# An antibody Fv on the acidic N-terminal helix of an antidote protein: a study in side-chain substitution

The target is the addiction module antidote protein from *Candidatus* Erwinia dacicola, possibly one domain of it. Antidotes of this class neutralize a partner toxin. The site poses a mixed chemical problem. Its first helix carries three acids, E10, E13 and E20, beside greasy residues such as V12, L17 and V26. Ahead of the helix runs a polar loop, N3 to N7, interrupted by F5, and the chain's end, I84 and A85, lies close by. A binder must answer negative charge, bury small hydrophobic patches and satisfy exposed backbone, all within one surface.

The binder is an antibody Fv, with heavy chain HC and light chain LC, each numbered sequentially from its first residue. Structures and outcomes alike are a model's computed opinion, not laboratory measurements.

Target sequence: MTNKFNNQQEIVEYLNLQAESGYHRVLIAAIRTVVRDKGVDPVAREACMTIDEVGSTLSGKTEPSFSAILKITKALRLKLHFTIA

Starting design: VH: QVQLVQSGAEVKKPGSSVKVSCKASGGSFSNLAISWVRQAPGQGLEWMGWILAKYRKTNYAQKFQGRVIITADESSNTAYMELNSLKSEDTAVYYCAKLFFYQYEGSPEITFGALYIWGQGTMVTVSS VL: DIVLTQTPLSLPVSLGDQASISCRSSQSLVDSNGSNYLHWYLQKPGQSPKLLIYKASLQYSGVPDRFSGSGSGTDFTLKISRVEAEDLGVYFCSQTFQKGTITFGAGTKLELK

Co-folded model of the target and the binder:
Amino acid sequence: MTNKFNNQQEIVEYLNLQAESGYHRVLIAAIRTVVRDKGVDPVAREACMTIDEVGSTLSGKTEPSFSAILKITKALRLKLHFTIA
Amino acid sequence: QVQLVQSGAEVKKPGSSVKVSCKASGGSFSNLAISWVRQAPGQGLEWMGWILAKYRKTNYAQKFQGRVIITADESSNTAYMELNSLKSEDTAVYYCAKLFFYQYEGSPEITFGALYIWGQGTMVTVSS
Amino acid sequence: DIVLTQTPLSLPVSLGDQASISCRSSQSLVDSNGSNYLHWYLQKPGQSPKLLIYKASLQYSGVPDRFSGSGSGTDFTLKISRVEAEDLGVYFCSQTFQKGTITFGAGTKLELK
């Protein structure tokens, strides 16, 4: 209940805030939170992944493939963008 | 492990100035955006101002306008806060904190979020 | 210009109690997209403040699930479902709605009875 997103802008800001730590596990946990808010089933379907594949990718138990992360972020209607540090 | 490390404690006389440094280290930074907040002994938090180094933009709380100068050196990932014309009531712990901000593509508007990483604090004591 | 009023200023509790802290803003902090620019911090004794809750309800990294934020517009609440010793300290609300200006509430001291 503590992580309800009111709009897509809030999702973008939340993910970027969590990514500021530089720890990939923090960002993976943040993506998992967004996926749970959107529903794992529709996200998995849009990503062309099984529910188990999405869960495993975002579990924090293994190092996820970059390809899997990109599929999930695309399913969340997010675009990866780099800026100069 | 992103962290902000501040310069050491200072003892100053009334009428003098102090300059506190705040170095960001231990991680990947996209933008150097630092806010300064002070806390007098036993008191609450008081915002002083911030700098967005990428845009060379500052904003100061009205109370400190004209006495505070906040600067940044992007090459060293260090921000500075200089407070002039010190008085005894300026005795406080001075914190730097990383300010989250965001500007959407194609928009002139910058949104400001929270102070999400804080330095350890710098005690500045002003006494005769 | 925006004033944040926290209540209570002191909140005595026993370990295991539920705690609730209020922050009221003199002006609305919600934008046209429904986002609330109200944040919560905890300052434990002898430590720097730490971010707990971002934009009224979003937990920052590493914050225990027992902390939750709610509210919109002018009235906001921080709840602790079961107080632990490590939760003791001063809680501050803060706003970033007024373009580039940051203000803090006066703080709520959570302390043992």

In the starting model, HC F100, Y102 and Y116 lay along the helix, HC K98 paired with the target's E20, and LC K55 paired with its E13. LC residues 57 to 61 ran beside the target's N-terminal loop and the helix's far side.

Trial 1. Two neighboring LC substitutions were made together, Q59L and Y60L. Q59 had formed backbone hydrogen bonds to the target's N3 and Q18, and Y60 had packed on its L17. The Q59L, Y60L variant was predicted to be a stronger binder than the starting design, and both changes were carried forward. In the new model L59 packed on T2 and its backbone bonded to N3 and Y14, while L60 only grazed L17 and Q18. LC S61 also gained a side-chain hydrogen bond to the backbone of V26. Added hydrophobic surface at L59 may have helped, but the pair cannot be separated here.

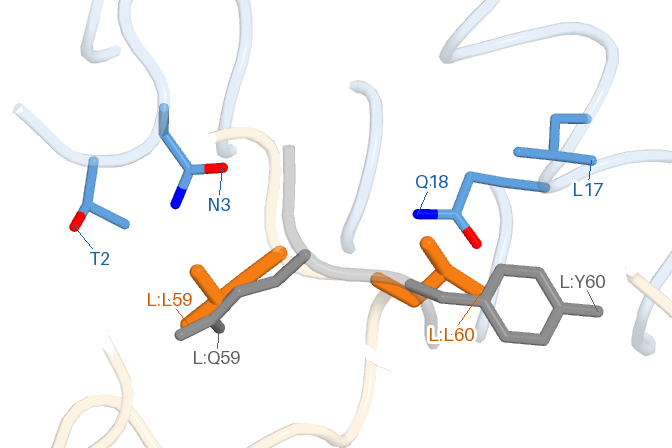
LC Q59L and Y60L near the target's T2, N3, L17 and Q18, with old side chains in gray, new ones in orange and target residues in blue. In every panel, a dashed line is a polar contact in that particular model; the description keeps to bonds found in a majority of the models.

Trial 2. HC F100Y added a hydroxyl to a ring that packed on the target's E13, N16 and L17. With F100Y, the predicted affinity of the binder for the target stayed where it was, and F100 was kept. Y100 still packed on E13 and L17, though no longer on N16. The two side chains share an aromatic ring, which probably accounts for the similar result.

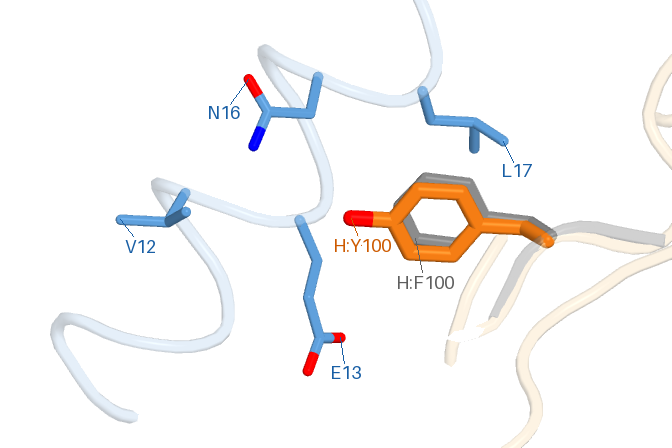
HC F100Y beside the target's V12, E13, N16 and L17.

Trial 3. LC S57T and L60G were tried together. S57 held a backbone-to-backbone hydrogen bond with the target's N3, and L60 lightly touched L17 and Q18. There was reason to expect, from the model, that S57T with L60G made binding to the target weaker, so neither was kept. T57 retained its bond to N3 and added packing on M1 and T2, but G60 kept only a faint touch on Q18, and S61 lost its bond to V26. Glycine has no side chain to offer a hydrophobic neighbor, which may have been the cost, although the two changes were not tested apart.

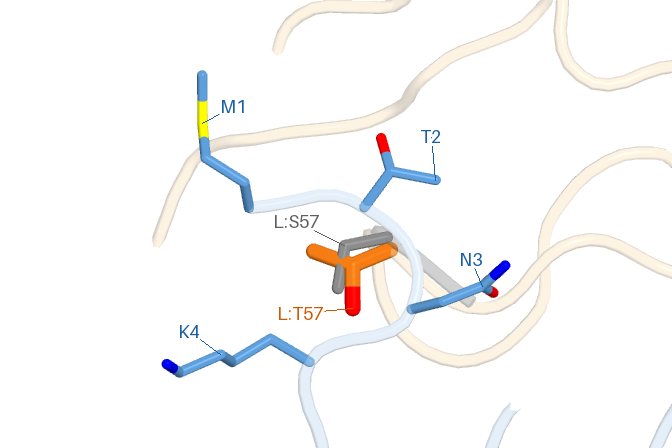
LC S57T near the target's M1, T2, N3 and K4.

Trial 4. LC K55R exchanged one positive side chain for another. K55 had formed a salt bridge with the target's E13 and packed on E10. The K55R variant was predicted to be a stronger binder than the best design so far, and R55 was carried forward. The salt bridge to E13 remained, while the packing on E10 was gone. Arginine spreads its charge over a broader group than lysine does, which may suit this acidic stretch better, though the contacts alone do not show a gain.

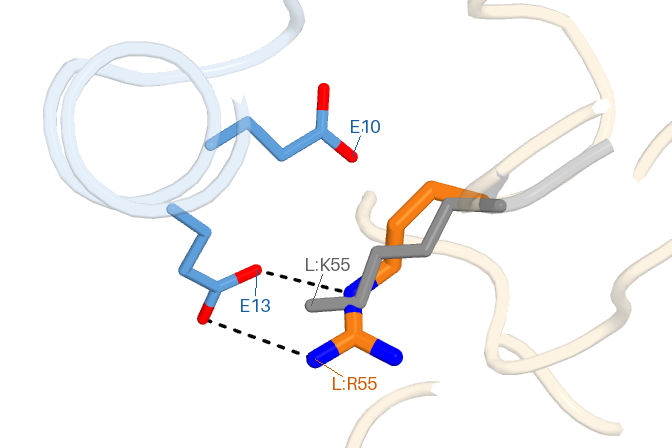
LC K55R facing the target's E10 and E13.

Trial 5. LC S35K and L58W were combined. S35 had made hydrogen bonds to the target's N7 and E10 and packed on E10, while L58 had packed on N3, F5 and Y14. With S35K and L58W, the predicted affinity of the binder for the target fell, and both were dropped. K35 formed a salt bridge with E13, and W58 packed on F5, E10, E13 and Y14 and bonded to the backbone of K4. Against this, LC N33 and G34 lost their backbone hydrogen bonds to N7 and N6. The larger side chains may have displaced that loop, but which one was responsible is unknown.

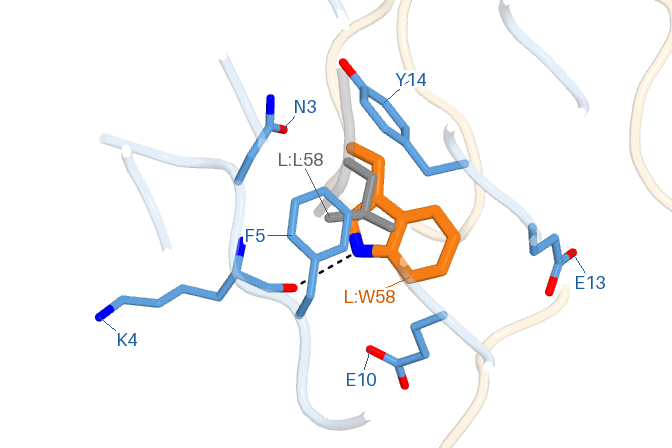
LC L58W among the target's N3, K4, F5, E10, E13 and Y14.

Trial 6. LC S35Y put a large aromatic side chain where S35 had bonded to the target's N7 and E10 and packed on E10. There was reason to expect, from the model, that S35Y made binding to the target much weaker, and S35 was retained. Y35 kept a hydrogen bond to N7 and packed on N7, Q9 and E10, yet the backbone bonds from LC N33 to N7 and from G34 to N6 disappeared, as did the bond from HC Y116 to E20. Tyrosine's bulk was probably too much for this close-fitting spot.

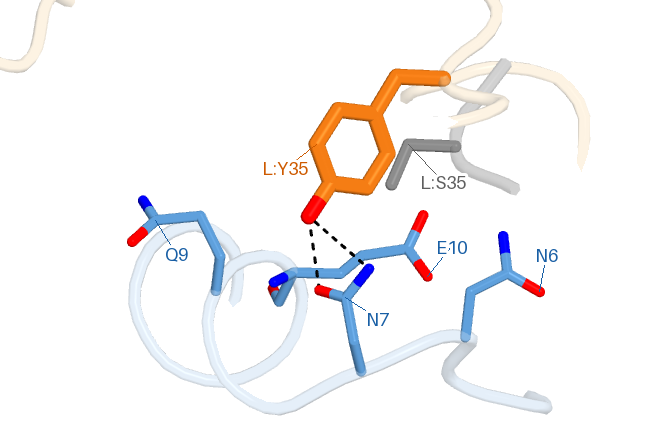
LC S35Y beside the target's N6, N7, Q9 and E10.

Trial 7. LC L60N replaced a hydrophobic side chain with a polar amide at a position that lightly touched the target's L17 and Q18. The L60N variant was predicted to be a weaker binder than the best design so far, and L60 stayed. N60 gained a hydrogen bond to Q18, but neighboring S61 lost both its bond to the backbone of V26 and its packing there. A polar group beside L17 is a plausible liability, and the new bond evidently did not make up for it in the model.

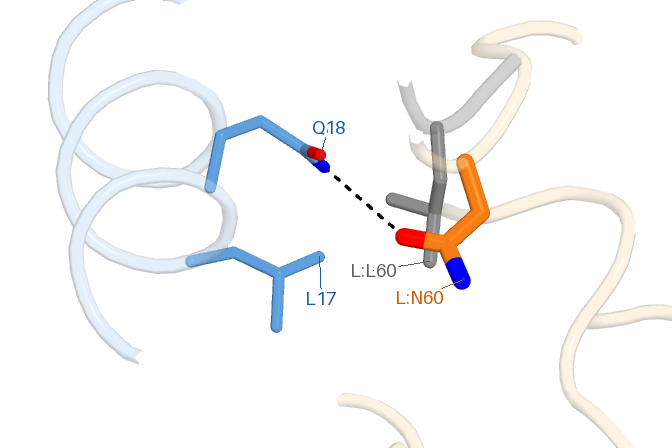
LC L60N near the target's L17 and Q18.

Trial 8. LC S61H enlarged a small side chain that had bonded to the target's Q18 and to the backbone of V26, and had packed on V26. With S61H, the predicted affinity of the binder for the target rose, and H61 was carried forward. H61 kept the packing on V26 but made neither hydrogen bond, and LC S68 came to pack on T2. The contact list does not explain the gain; the larger surface of histidine may contribute.

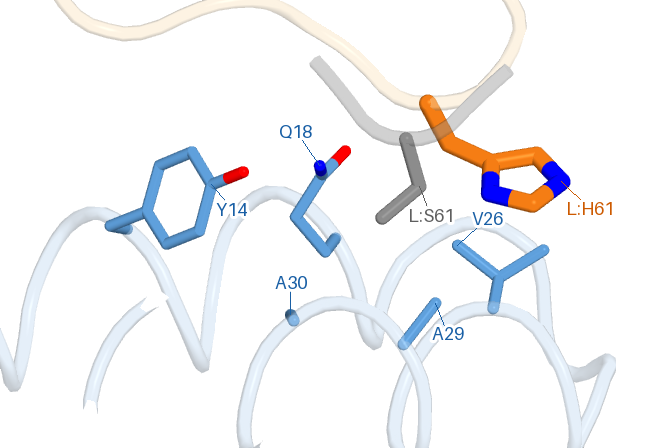
LC S61H near the target's Y14, Q18, V26, A29 and A30.

Trial 9. LC L59Q and H61S together restored the starting residues at two positions. L59 had packed on the target's T2 and formed backbone bonds to N3 and Y14, while H61 had packed on V26. There was reason to expect, from the model, that L59Q with H61S made binding to the target much weaker, so L59 and H61 remained. Q59 kept its backbone bonds but lost the packing on T2. S61 regained its bonds to Q18 and V26, while LC S57 lost its backbone bond with N3. Loss of hydrophobic and larger side chains fits the result, but the shares of the two are unresolved.

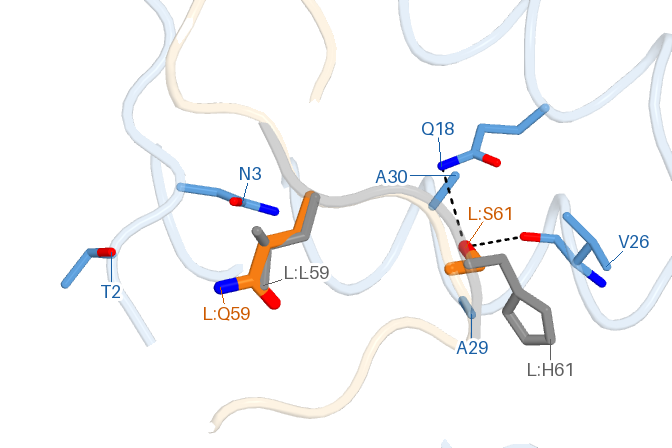
LC L59Q and H61S with the target's T2, N3, Q18, V26, A29 and A30.

Trial 10. LC L60Y brought back the starting tyrosine, this time alone, where L60 packed on the target's L17. The L60Y variant was predicted to be a much weaker binder than the best design so far, and L60 was kept. Y60 only brushed Q18 and lost L17. On the heavy chain, F100 no longer packed on N16, nor Y102 on V12. The bulkier, more polar ring probably fitted less well beside L17 than leucine did.

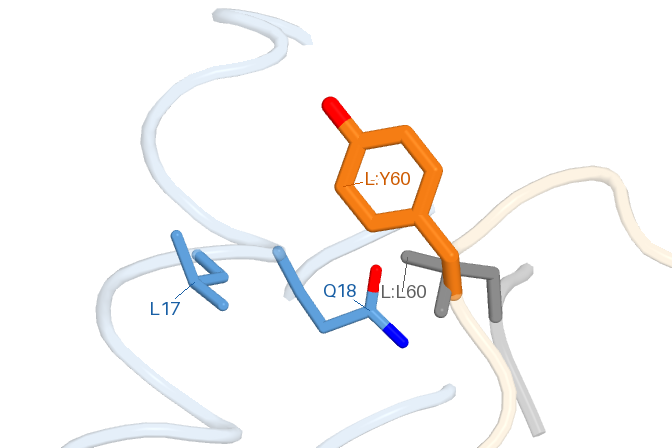
LC L60Y near the target's L17 and Q18.

Trial 11. LC L58M exchanged one hydrophobic side chain for another at a residue packed on the target's N3, F5 and Y14. With L58M, the predicted affinity of the binder for the target fell sharply, and L58 was retained. M58 packed on F5, E10 and Y14 but not N3. Nearby, S57 lost its backbone bond with N3, L59 its packing on T2, and LC G69 its backbone bond to T2. Methionine's longer, more flexible chain may have disturbed this tightly packed stretch.

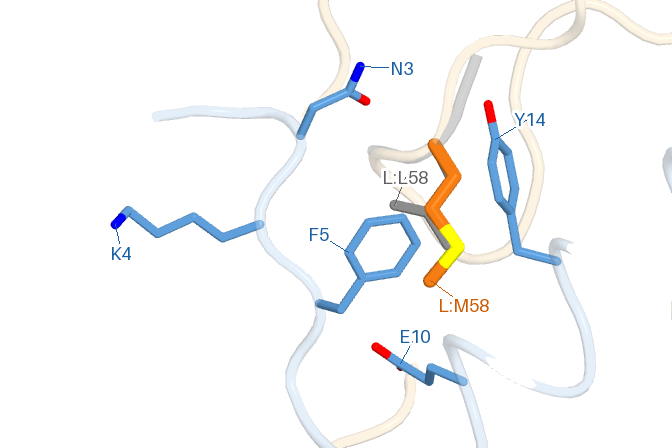
LC L58M among the target's N3, K4, F5, E10 and Y14.

Trial 12. HC F100N and Y116A removed two aromatic rings at once. F100 had packed on the target's E13, N16 and L17, and Y116 had packed on L17 and E20 and bonded to E20. There was reason to expect, from the model, that F100N with Y116A made binding to the target neither stronger nor weaker, and the original pair was kept. N100 formed a hydrogen bond to E20, while A116 scarcely reached L17. That new bond may have offset part of the loss, but so many contacts vanished that the tie is not well explained.

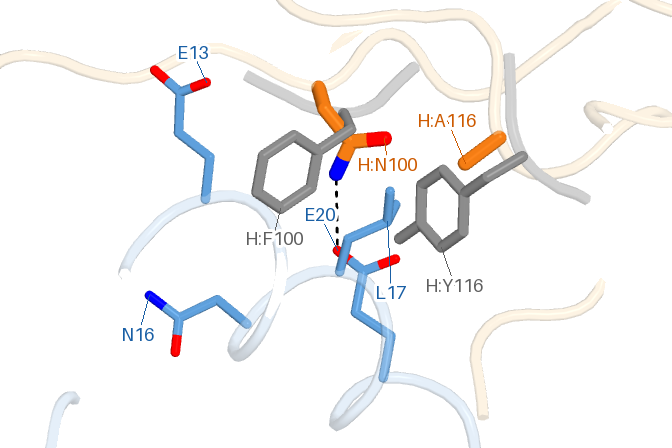
HC F100N and Y116A near the target's E13, N16, L17 and E20.

Trial 13. HC S30G removed a small side chain that had packed on the target's A85. The S30G variant was predicted to be no different from the best design so far in binding, and S30 was kept. G30 made only slight contact with A85. The serine's small contact at the chain's end probably contributed little.

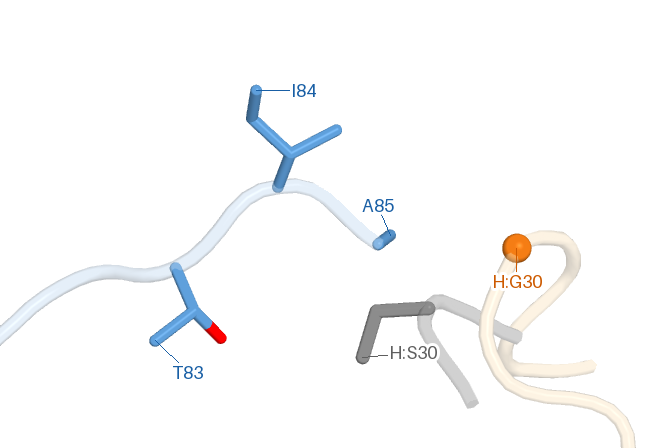
HC S30G near the target's T83, I84 and A85.

Trial 14. HC S30T added a methyl group at the same position, where S30 packed on the target's A85. With S30T, the predicted affinity of the binder for the target stayed where it was, and S30 remained. T30 packed on A85 as before, so the model offered little reason for a change.

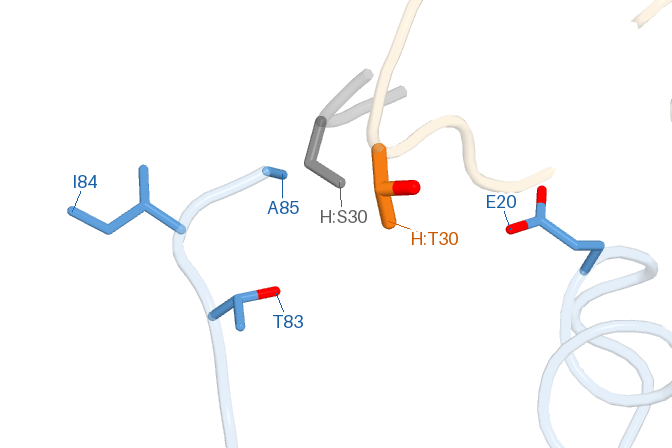
HC S30T near the target's E20, T83, I84 and A85.

Trial 15. LC S35E introduced a negative charge where S35 had bonded to the target's N7 and E10 and packed on E10. There was reason to expect, from the model, that S35E made binding to the target much weaker, and S35 was kept. The model could not settle on a trustworthy placement, so no new contacts can be read. Repulsion between E35 and the target's acidic E10 is a likely cause.

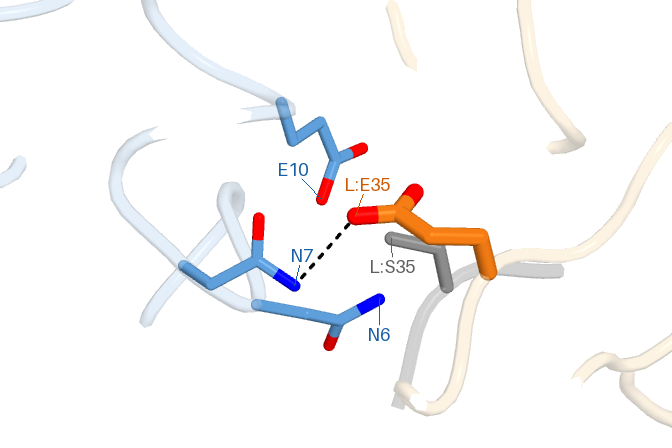
LC S35E near the target's N6, N7 and E10.

Trial 16. HC S30Y placed a large aromatic side chain where S30 had packed on the target's A85. The S30Y variant was predicted to be no different from the best design so far in binding, and S30 was kept. Y30 packed on I84 instead of A85. One modest contact seems to have replaced another.

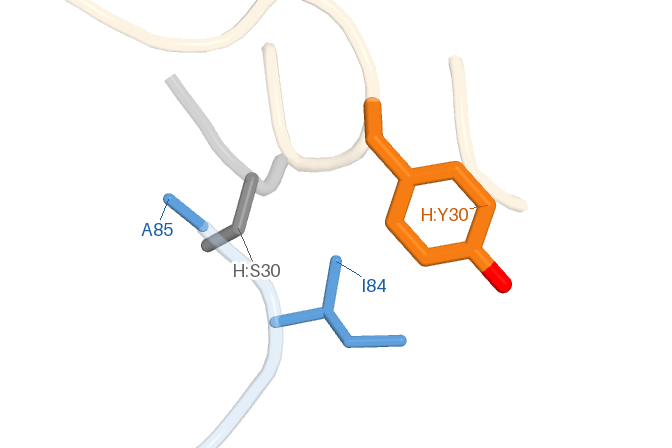
HC S30Y with the target's I84 and A85, the old binder laid onto the new pose.

Trial 17. HC F100L replaced the aromatic ring with a smaller hydrophobic side chain; F100 had packed on the target's E13, N16 and L17. With F100L, the predicted affinity of the binder for the target fell, and F100 was retained. L100 packed only on L17, and HC Y102 shifted from V12 to E13. The narrower contact may matter, but F100N with Y116A lost as much without a predicted penalty, so the contacts do not settle the question.

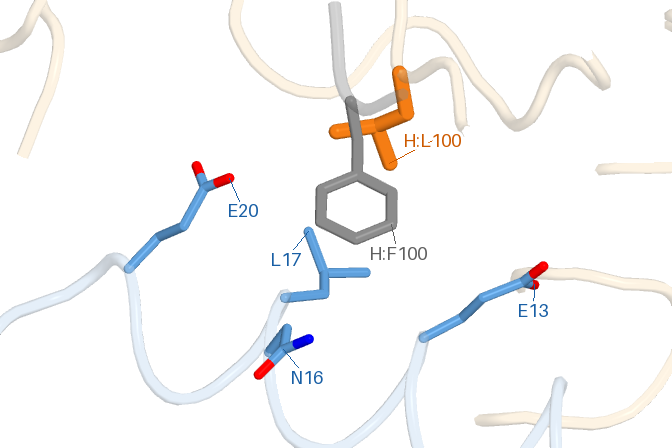
HC F100L near the target's E13, N16, L17 and E20.

The best design overall was therefore the one reached in trial 8, carrying LC K55R, Q59L, Y60L and S61H. It was predicted to bind far more strongly than the starting design.

Final design: VH: QVQLVQSGAEVKKPGSSVKVSCKASGGSFSNLAISWVRQAPGQGLEWMGWILAKYRKTNYAQKFQGRVIITADESSNTAYMELNSLKSEDTAVYYCAKLFFYQYEGSPEITFGALYIWGQGTMVTVSS VL: DIVLTQTPLSLPVSLGDQASISCRSSQSLVDSNGSNYLHWYLQKPGQSPKLLIYRASLLLHGVPDRFSGSGSGTDFTLKISRVEAEDLGVYFCSQTFQKGTITFGAGTKLELK

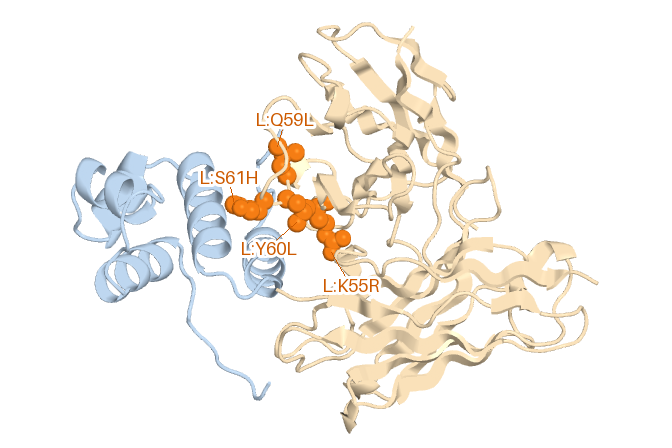
The whole final complex, with the target in pale blue, the binder in pale orange and the side chains that differ from the start as orange spheres.

What this target wants from a binder, as far as the predictions go, is a closely fitted light chain. At LC 55 they favor a positive side chain facing the target's E13, with arginine ahead of lysine. At LC 60 they favor leucine beside L17: tyrosine alone and asparagine alone were both disfavored, as was glycine alongside S57T. At LC 58 leucine is preferred among N3, F5 and Y14; methionine fared much worse, and tryptophan fared worse in company with S35K. LC 35 appears to need a small, polar residue near N7 and E10. Tyrosine there was strongly disfavored, and so was glutamate, whose charge matches that of the acidic helix; lysine was tested only alongside L58W.

Histidine is favored over serine at LC 61, for reasons the contacts leave open. Leucine at LC 59 looks useful against T2, but it was never tested alone. On the heavy chain, position 30 tolerated glycine, threonine and tyrosine equally, so it offers little leverage. At HC 100 phenylalanine and tyrosine were equivalent and leucine was worse, yet the tie for F100N with Y116A warns against calling an aromatic ring essential. The predictions thus favor keeping positive charge toward E13, fitted leucines along the light-chain edge and a small residue at LC 35, while avoiding added acid or bulk there.